Building a Small Protein Binder Against a Bacterial MPN Domain, Swap by Swap

The target is an MPN domain-containing protein from bacteria, and the chain used here may be one domain of something larger. MPN domains are a widespread family, and some members are metal-dependent enzymes that cut peptide-type bonds. The binder is a minibinder, a single chain of 85 residues.

Target sequence: MVAEGPEVVSYGSDAISPEAAYACLRPVLDDRPTEEFWVLLLDGRHRVLGLAQVTVGTLTASLVHPREVFGPAIRLGAAGLIVAHNHPSGDPEPSTEDLEVTRRLLEVGKLVGIPLLDHLVMGDGSFVSLRRRMGF

Starting binder sequence: DEERERELLRALLRAASAGDEAEAERRQRELRAFYLANGFADFTMLDKEEYRRASREEPFDFVIVPPRRPGDPRPPFFVQFRRRQ

Co-folded model of the target and the binder:
């Protein structure tokens, strides 16, 4: 192999599949006792640039601000992003608020030119892909 | 400029992801010099426990975790950015 590394992983094994994205996110979200919201930042070849945590403002769940999601993406020059959060209950079933956040981030992603590729809701050893659930 | 920051930051994350400590140290020094010259916020490299403690005590601008290949046994670490103002 002349070139080797995560940048040249075959298309079917890159981070854009929900399963691959889930595997990338588990080390930071597994067993978290509180809800956390994370961004998987991707380059134009869908290779992972890094994972960013969105800053939350209170002990209660707070709304995810698009600037907190897209700020790191712009700073790293990401071409797309996947977001994820955990449900400490272990149940990955999305709430209506999860659907609303996803729609808002889809809209902002279109405006800033950094598309939201998926949103994973992570439970205990499982996840739901909102791209698959919502059809986007 | 923003392109230079992006290049330096990506290089640091790539070195950290590869576990190349010498390269990561070089890239940290370059990025710190860039931020010093431009008056931007500093950053800190933290292990998981340090990050969780710092996050409870202080607000931060954002944190980035370098990507890891599947099966990498190394624990994740965190590049935490804080604004100076």
């Amino acid at each position: 192999m002349v070139a080797e590394g995560p940048e040249v992983v075959s298309y079917g094994s890159d981070a854009i599949s929900p399963e691959a994205a889930y595997a990338c996110l588990r080390p930071v979200l597994d067993d978290r006792p509180t809800e956390e919201f994370w961004v998987l930042l991707l380059d134009g070849r869908h290779r992972v640039l890094g994972l960013a945590q969105v800053t939350v403002g209170t002990l209660t769940a707070s709304l995810v601000h698009p600037r907190e999601v897209f700020g790191p993406a712009i700073r790293l020059g990401a071409a797309g992003l996947i977001v994820a959060h955990n449900h400490p209950s272990g149940d990955p079933e999305p709430s209506t608020e999860d659907l609303e956040v996803t729609r808002r981030l889809l809209e902002v992603g279109k405006l800033v030119g950094i598309p939201l590729l998926d949103h994973l809701v992570m439970g205990d050893g499982s996840f739901v892909s909102l791209r698959r659930r919502m059809g986007f | 400029d923003e392109e230079r920051e992006r290049e330096l930051l990506r290089a640091l994350l790539r070195a950290a992801s590869a576990g190349d400590e010498a390269e990561a140290e070089r890239r940290q020094r370059e990025l710190r010099a860039f931020y010093l010259a431009n008056g931007f916020a500093d950053f800190t490299m933290l292990d998981k426990e340090e990050y969780r403690r710092a996050s409870r005590e202080e607000p931060f601008d954002f944190v980035i975790v370098p990507p890891r290949r599947p099966g990498d046994p190394r624990p994740p670490f965190f590049v935490q950015f804080r604004r100076r103002q």

Each step below makes one or more swaps in the best design so far, called the parent sequence. Every structure and every outcome here was computed, not measured, so the binding effects are predictions and may be wrong.

The site on the target mixes greasy and charged surface. Its strands offer Trp38, Leu49, Gly50, Leu51, Ala52 and Gln53. Beside them lie helix residues Pro27, Val28, Ile74, Arg75 and Leu76, with Asp31, Arg32 and Val48 in nearby loops. In the starting model, the binder's first helix lies near target Arg75 and Leu76, with Glu5 pairing its charge with Arg75. The binder's second strand runs along the target's strand residues, where the backbones of Val63 and Val65 bond to those of target Gln53 and Leu51.

The first step combined four swaps: arginine 6 to tyrosine, arginine 10 to tryptophan, phenylalanine 60 to histidine and valine 65 to tyrosine. The variant ranked far worse, and the parent sequence stayed as it was. Both arginines had reached the target's backbone with their side chains, Arg6 at Ile74 and Arg10 at Leu76 and Gly77. Val65 had rested on Trp38, while Phe60 sat only at the edge. The model could not place the new version reliably. Losing two charged, hydrogen-bonding side chains may have contributed, but four swaps together cannot be told apart.

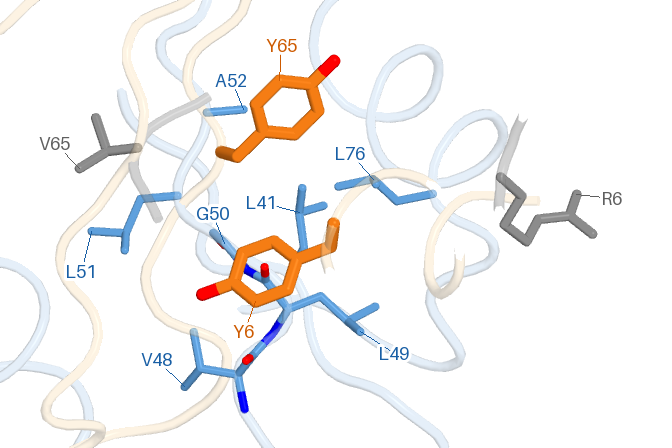
Valine 65 to tyrosine and arginine 6 to tyrosine, laid onto the earlier design's pose, with the old side chains in gray, the new ones in orange and target residues including Leu51 and Leu76 in blue. In every panel, a dashed line is a polar contact in that particular model; the text follows the consensus of the predictions, so the two can differ.

Next came aspartate 61 to tyrosine, phenylalanine 62 to glutamate, isoleucine 64 to valine and proline 67 to leucine. Predicted affinity decreased sharply, so the parent sequence was kept. Asp61 had formed a salt bridge with target Arg75, and Phe62 had lain against Pro72 and Arg75. Ile64 had touched Leu76, and Pro67 had covered Val48 and Leu49. No dependable pose came back. Removing the negative charge of Asp61 beside Arg75 is one plausible cost, though the blame cannot be divided.

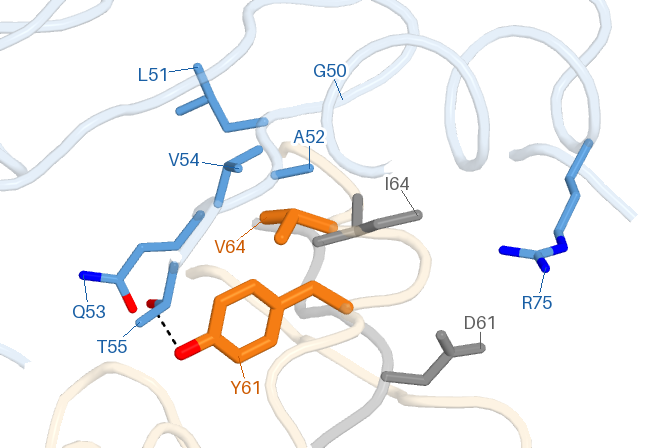
Isoleucine 64 to valine and aspartate 61 to tyrosine, shown with target residues including Gly50, Leu51 and Arg75.

A single swap followed on the binder's third helix: arginine 52 to asparagine. The variant ranked about the same, and the parent sequence was retained. Arg52 had leaned on target Arg32, a neighbor of like charge. Asn52 formed a hydrogen bond to Arg32 instead, while Val63 lost its side-chain contact with Gln53. Relief from the like charges may have been offset by that loss.

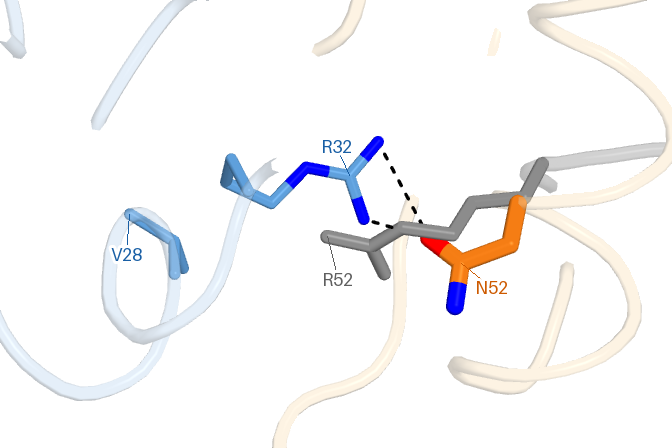
Arginine 52 to asparagine, shown with target Val28 and Arg32.

The following step changed leucine 9 to proline, tyrosine 51 to arginine, valine 63 to asparagine and phenylalanine 78 to tryptophan. It ranked far worse than the parent sequence, which carried on unchanged. Leu9 had sat against target Leu76 from inside the first helix. Tyr51 and Val63 had both met Gln53, and Phe78 had covered Trp38. The variant's pose could not be trusted. Proline tends to disrupt helices, so the swap at 9 is a likely contributor, but it was not tested alone here.

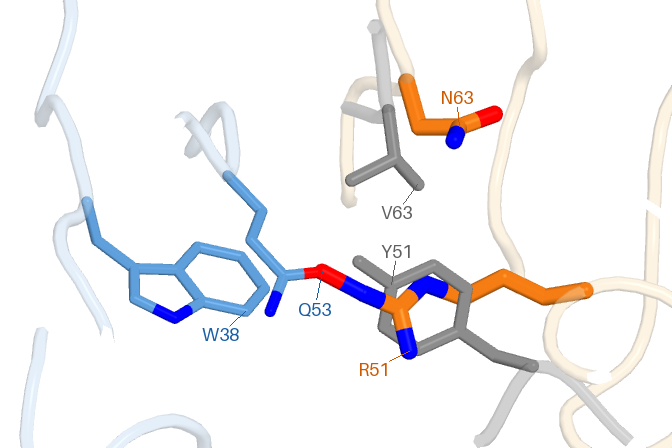
Valine 63 to asparagine and tyrosine 51 to arginine, shown with target Trp38 and Gln53.

Position 63 was then changed by itself, valine 63 to proline. Predicted affinity decreased, and the parent sequence stood. Val63 had made a backbone-to-backbone hydrogen bond with target Gln53 and touched its side chain as well. With proline there, the modelled interface was no longer reliable. Proline fits poorly into the hydrogen-bonding pattern of a strand, which probably explains the drop.

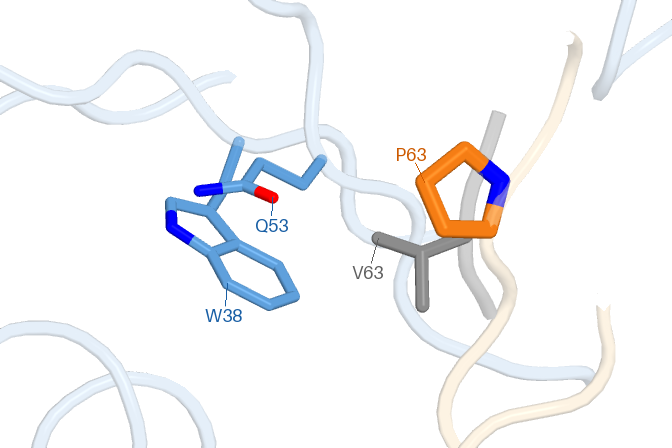
Valine 63 to proline, shown with target Trp38 and Gln53.

In a loop near the end of the chain, proline 76 became isoleucine. This variant ranked better and became the new parent sequence. Pro76 had no lasting contact with the target, whereas Ile76 rested against target Pro27. A greasy side chain meeting another greasy surface is a reasonable explanation for the gain.

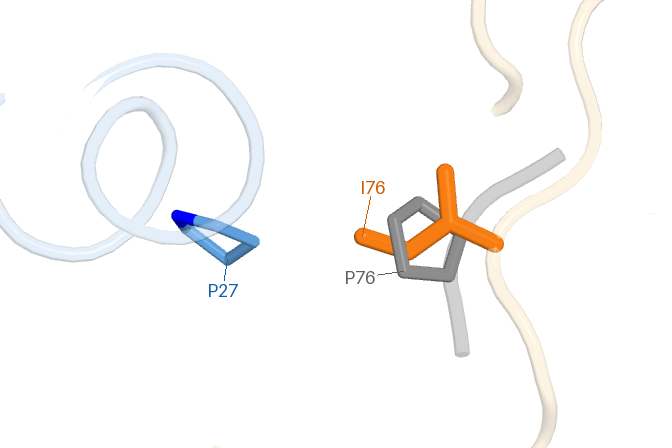
Proline 76 to isoleucine, shown with target Pro27.

Another loop position was next, with proline 67 going to threonine. It ranked far worse, leaving the parent sequence with isoleucine 76 in place. Pro67 had touched target Pro6, Val48 and Leu49, and no firm placement survived the swap. Threonine lacks proline's rigid ring, and losing that shape may have hurt the fit.

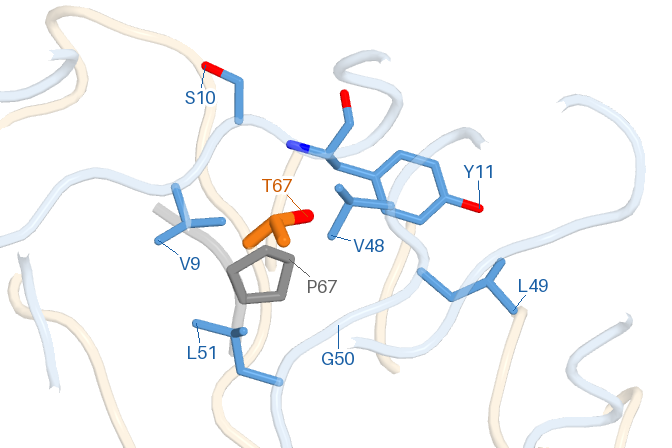
Proline 67 to threonine, shown with target residues including Val48 and Leu49.

Two residues along, arginine 69 was swapped to tyrosine. The variant ranked worse, so it was not carried forward. Arg69 had only grazed target Pro6. Tyr69 gained a contact with Met1, but elsewhere Val65 lost its contact with Val28. Trading a contact in the middle of the site for one at its margin may be a poor exchange, though the evidence is thin.

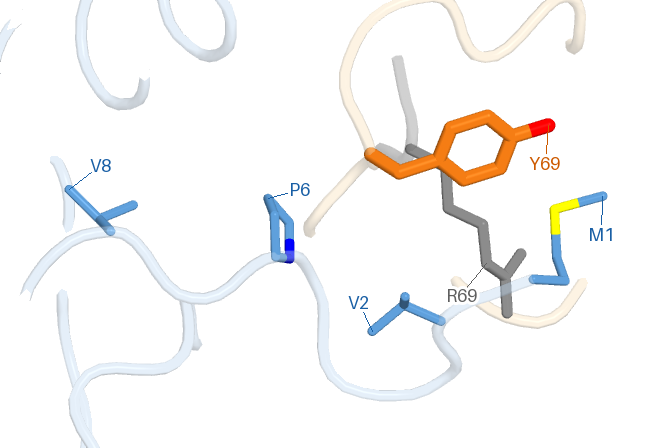
Arginine 69 to tyrosine, shown with target residues including Met1 and Pro6.

Back on the first helix, arginine 14 was replaced by methionine. Predicted affinity showed no clear change, and the parent sequence stayed in use. Arg14 had come only marginally close to target Gly5, and Met14 was just as marginal beside Ala3. A residue so far out on the rim probably has little influence.

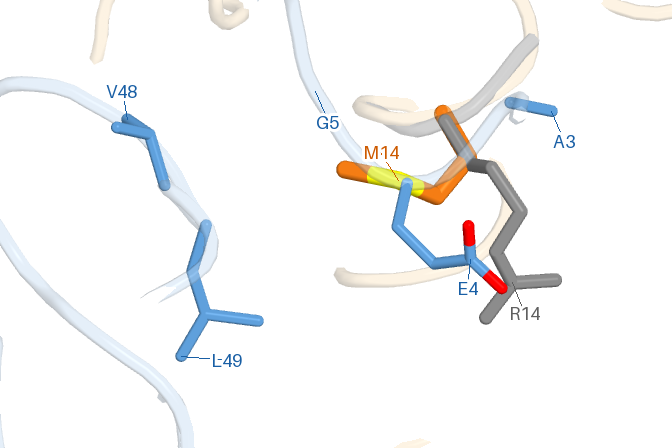
Arginine 14 to methionine, shown with target residues including Ala3 and Gly5.

The step after that changed aspartate 72, in a loop, to serine. It ranked better and became the parent sequence, now carrying isoleucine 76 and serine 72. Neither Asp72 nor Ser72 held a steady contact with the target. The differences lay elsewhere: Ile64 gained Ala52, and Phe77 gained Val28 and Trp38, while Ile76 lost Pro27 and Phe78 lost Trp38. These contacts do not show how position 72 produced the improvement.

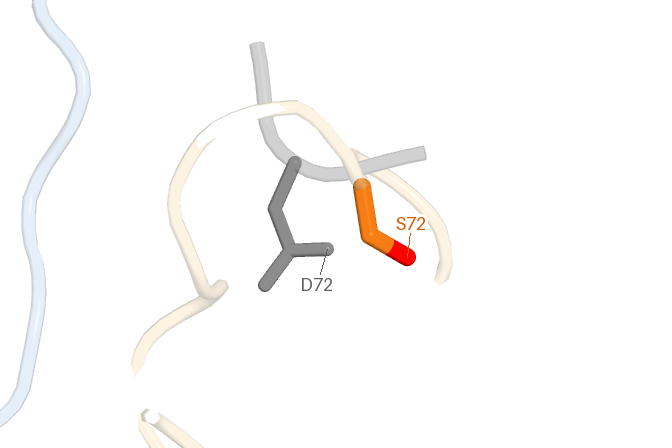
Aspartate 72 to serine, with no target residue close enough to be drawn.

Arginine 6 was then swapped to tryptophan, this time alone. The variant ranked far worse, and the parent sequence was unchanged. Arg6 had used its side chain to hydrogen-bond the backbone of target Ile74 while lying against Leu76 and Gly77. The tryptophan version gave no pose worth reading. Tryptophan is large but carries no charge and has far less hydrogen-bonding capacity than arginine, which probably matters here.

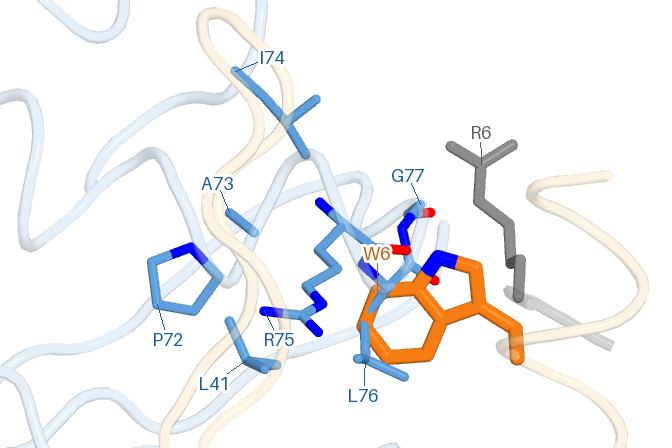
Arginine 6 to tryptophan, laid onto the earlier design's pose, with target residues including Ile74, Leu76 and Gly77.

On the third helix, serine 55 was lengthened to glutamine. Predicted affinity decreased by a large margin, so the parent sequence kept its serine. Ser55 had no lasting contact, while Gln55 did hydrogen-bond to target Gln53. But the whole pose shifted. Arg10 gained Leu76, Pro70 gained Ala23 and Ile76 regained Pro27, while Ile64 lost Ala52 and Phe77 lost both Val28 and Trp38. One new polar bond may not have repaid those lost greasy contacts.

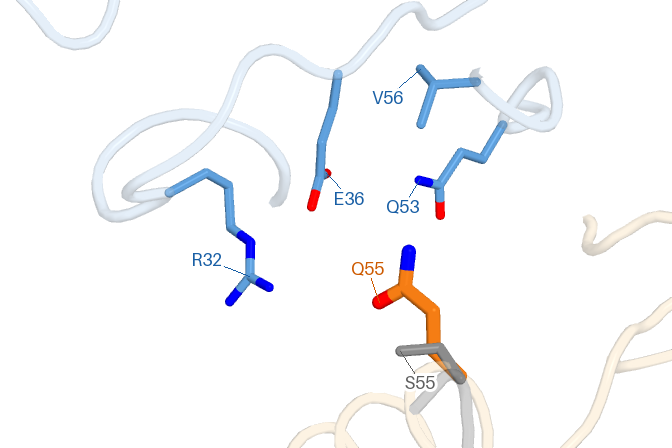
Serine 55 to glutamine, shown with target residues including Arg32 and Gln53.

Four swaps were then made together: glutamate 25 to aspartate, serine 55 to glutamine, arginine 69 to proline and glutamine 80 to arginine. The combination ranked better and became the new parent sequence. Positions 25 and 69 made no steady contact before or after. Gln55 again bonded to target Gln53, while Arg80 replaced a hydrogen bond to Arg75 with an uneasy pairing of like charges. Elsewhere, Leu9 gained Arg75, Tyr51 gained Trp38 and the side chain of Arg52 reached the backbone of Val28. In exchange, Val63 lost its backbone bond to Gln53, Ile64 lost Ala52 and Val65 lost Val28. The glutamine had failed alone, so its setting seems to matter, but the contacts do not reveal which partner helped.

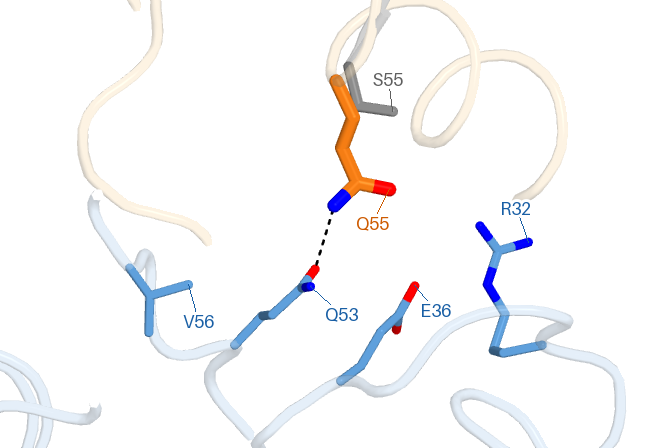
Serine 55 to glutamine within the four-swap variant, shown with target residues including Arg32 and Gln53.

Isoleucine 64, in the second strand, was changed to glutamate. It ranked far worse, and the parent sequence was kept. Ile64 had rested against target Gly50, close to other greasy residues, and with glutamate the model lost a confident interface. Placing a negative charge in such surroundings is probably costly.

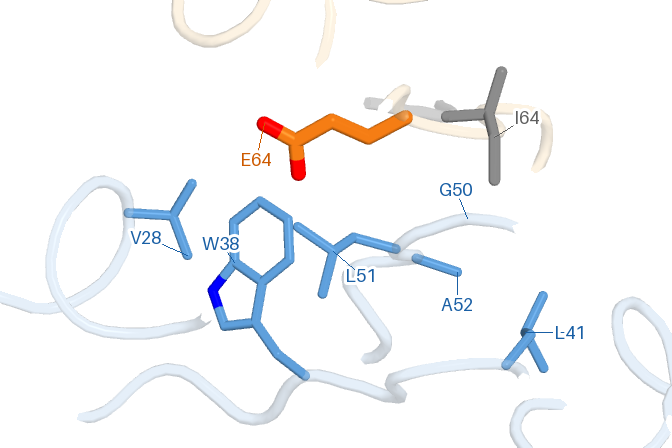
Isoleucine 64 to glutamate, shown with target residues including Gly50, Leu51 and Ala52.

Proline 75 was swapped to leucine. The result ranked level with the parent sequence, which was not replaced. Pro75 had touched target Pro27 and Val28, and Leu75 kept only the Pro27 contact. Since both side chains are greasy, a similar outcome is unsurprising.

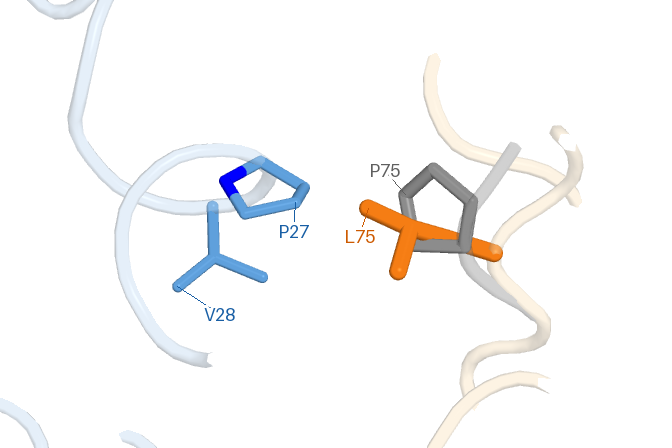
Proline 75 to leucine, shown with target Pro27 and Val28.

Near the start of the first helix, glutamate 5 became tryptophan. The variant ranked far worse, and glutamate remained in the parent sequence. Glu5 had both touched target Arg75 and paired with its charge, and the replacement left no pose to rely on. Tryptophan has no negative charge to offer an arginine, a likely reason for the fall.

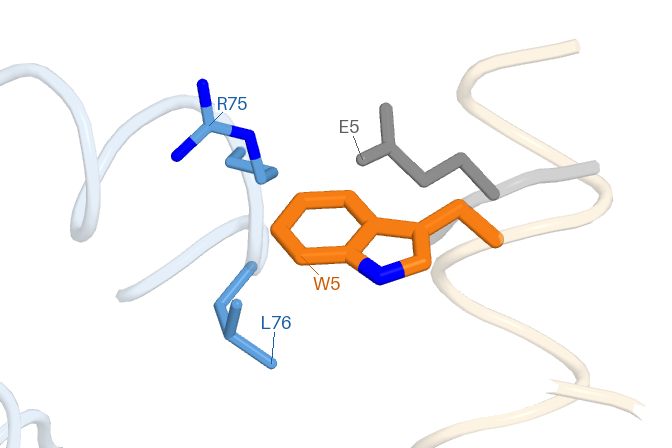
Glutamate 5 to tryptophan, laid onto the earlier design's pose, with target Arg75 and Leu76.

Position 52 was revisited with arginine 52 to serine. Predicted affinity stayed about the same, and the parent sequence kept its arginine. Arg52 had been bonding to the backbone of target Val28 and forming a salt bridge with Glu36, despite sitting near Arg32. Ser52 gave those up for a hydrogen bond to Arg32. Around it, Lys48 reached the backbone of Asp30, Gln55 moved from Gln53 to Arg32, and Val63 regained its backbone bond to Gln53. Leu13 lost Leu76, and Val65 lost its side-chain contact with Leu51. The gains and losses may roughly cancel.

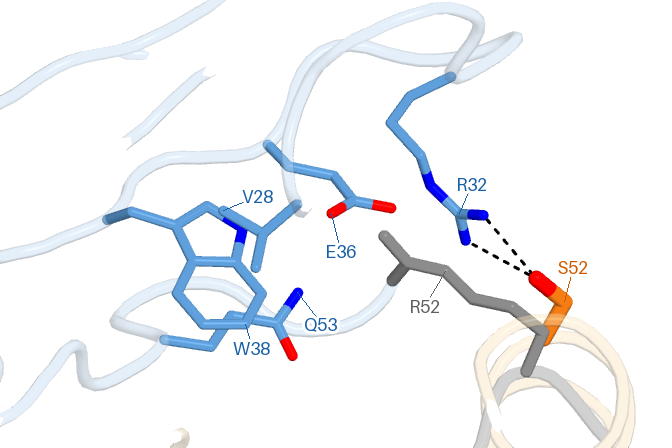
Arginine 52 to serine, shown with target residues including Val28, Arg32 and Glu36.

Another step joined glutamate 5 to tryptophan, arginine 6 to histidine, leucine 9 to valine and proline 67 to methionine. It ranked far worse, and the parent sequence held. Glu5 had paired with target Arg75, Arg6 had held the backbone of Ile74, Leu9 had covered Arg75 and Leu76, and Pro67 had touched Val48. None of this could be modelled with confidence afterward. Losing the charge at position 5 may be enough to explain the result, since that swap had also failed alone; the other three remain unseparated.

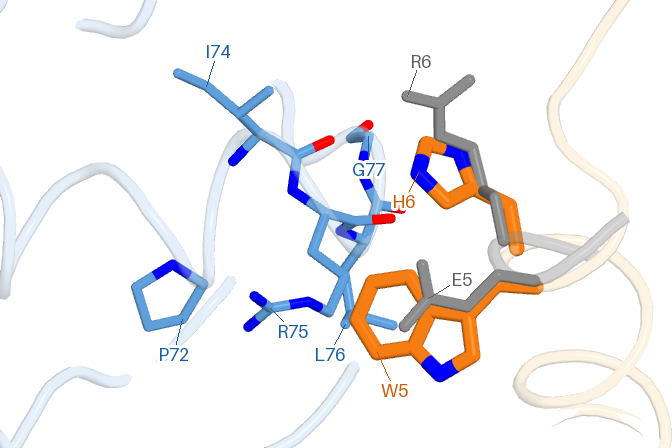
Arginine 6 to histidine and glutamate 5 to tryptophan, laid onto the earlier design's pose, with target residues including Ile74 and Arg75.

The best design overall is therefore the one from the four-swap step at positions 25, 55, 69 and 80, which also carries isoleucine 76 and serine 72. It ranked far better than the starting sequence, with a confidently modelled interface.

Final binder sequence: DEERERELLRALLRAASAGDEAEADRRQRELRAFYLANGFADFTMLDKEEYRRAQREEPFDFVIVPPRPPGSPRPIFFVRFRRRQ

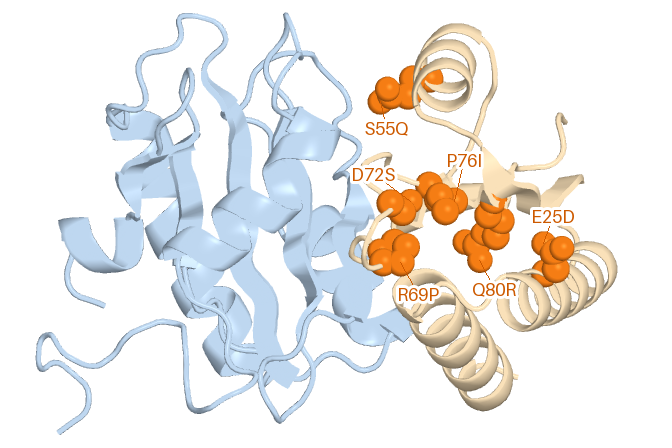
The whole final complex, with the target in pale blue, the binder in pale orange and the side chains that differ from the start as orange spheres.

What does this target want from a binder? The predictions favor a first helix that answers target Arg75 with a negative charge at position 5 and reaches the backbone of Ile74 with an arginine at position 6. Tryptophan failed alone at both. Leucines at 9 and 13 cover Leu76, though position 9 was changed only in company and 13 never.

Along the second strand, the predictions favor greasy residues suited to a strand. Proline at 63 and glutamate at 64 both hurt when tested alone. Valine 65 lies over Trp38 and Leu51, but its one swap came with others. Proline 67, beside Val48, looks hard to replace: threonine failed alone, and leucine and methionine failed in groups.

On the third helix, Lys48 pairs with target Asp31 and Tyr51 meets Trp38 and Gln53. Position 52 is forgiving, since arginine, asparagine and serine ranked alike. Glutamine 55 was harmful alone yet present in the best design, so it should be judged only in context. Near Pro27, greasy loop residues suit the site: isoleucine 76 helped, and proline or leucine served equally at 75.

The clearest things to avoid are losing the charge at 5 or the arginine at 6, breaking the strand at 63, and burying a charge at 64. The benefit of serine 72 remains unexplained, as do the separate roles of aspartate 25, proline 69 and arginine 80.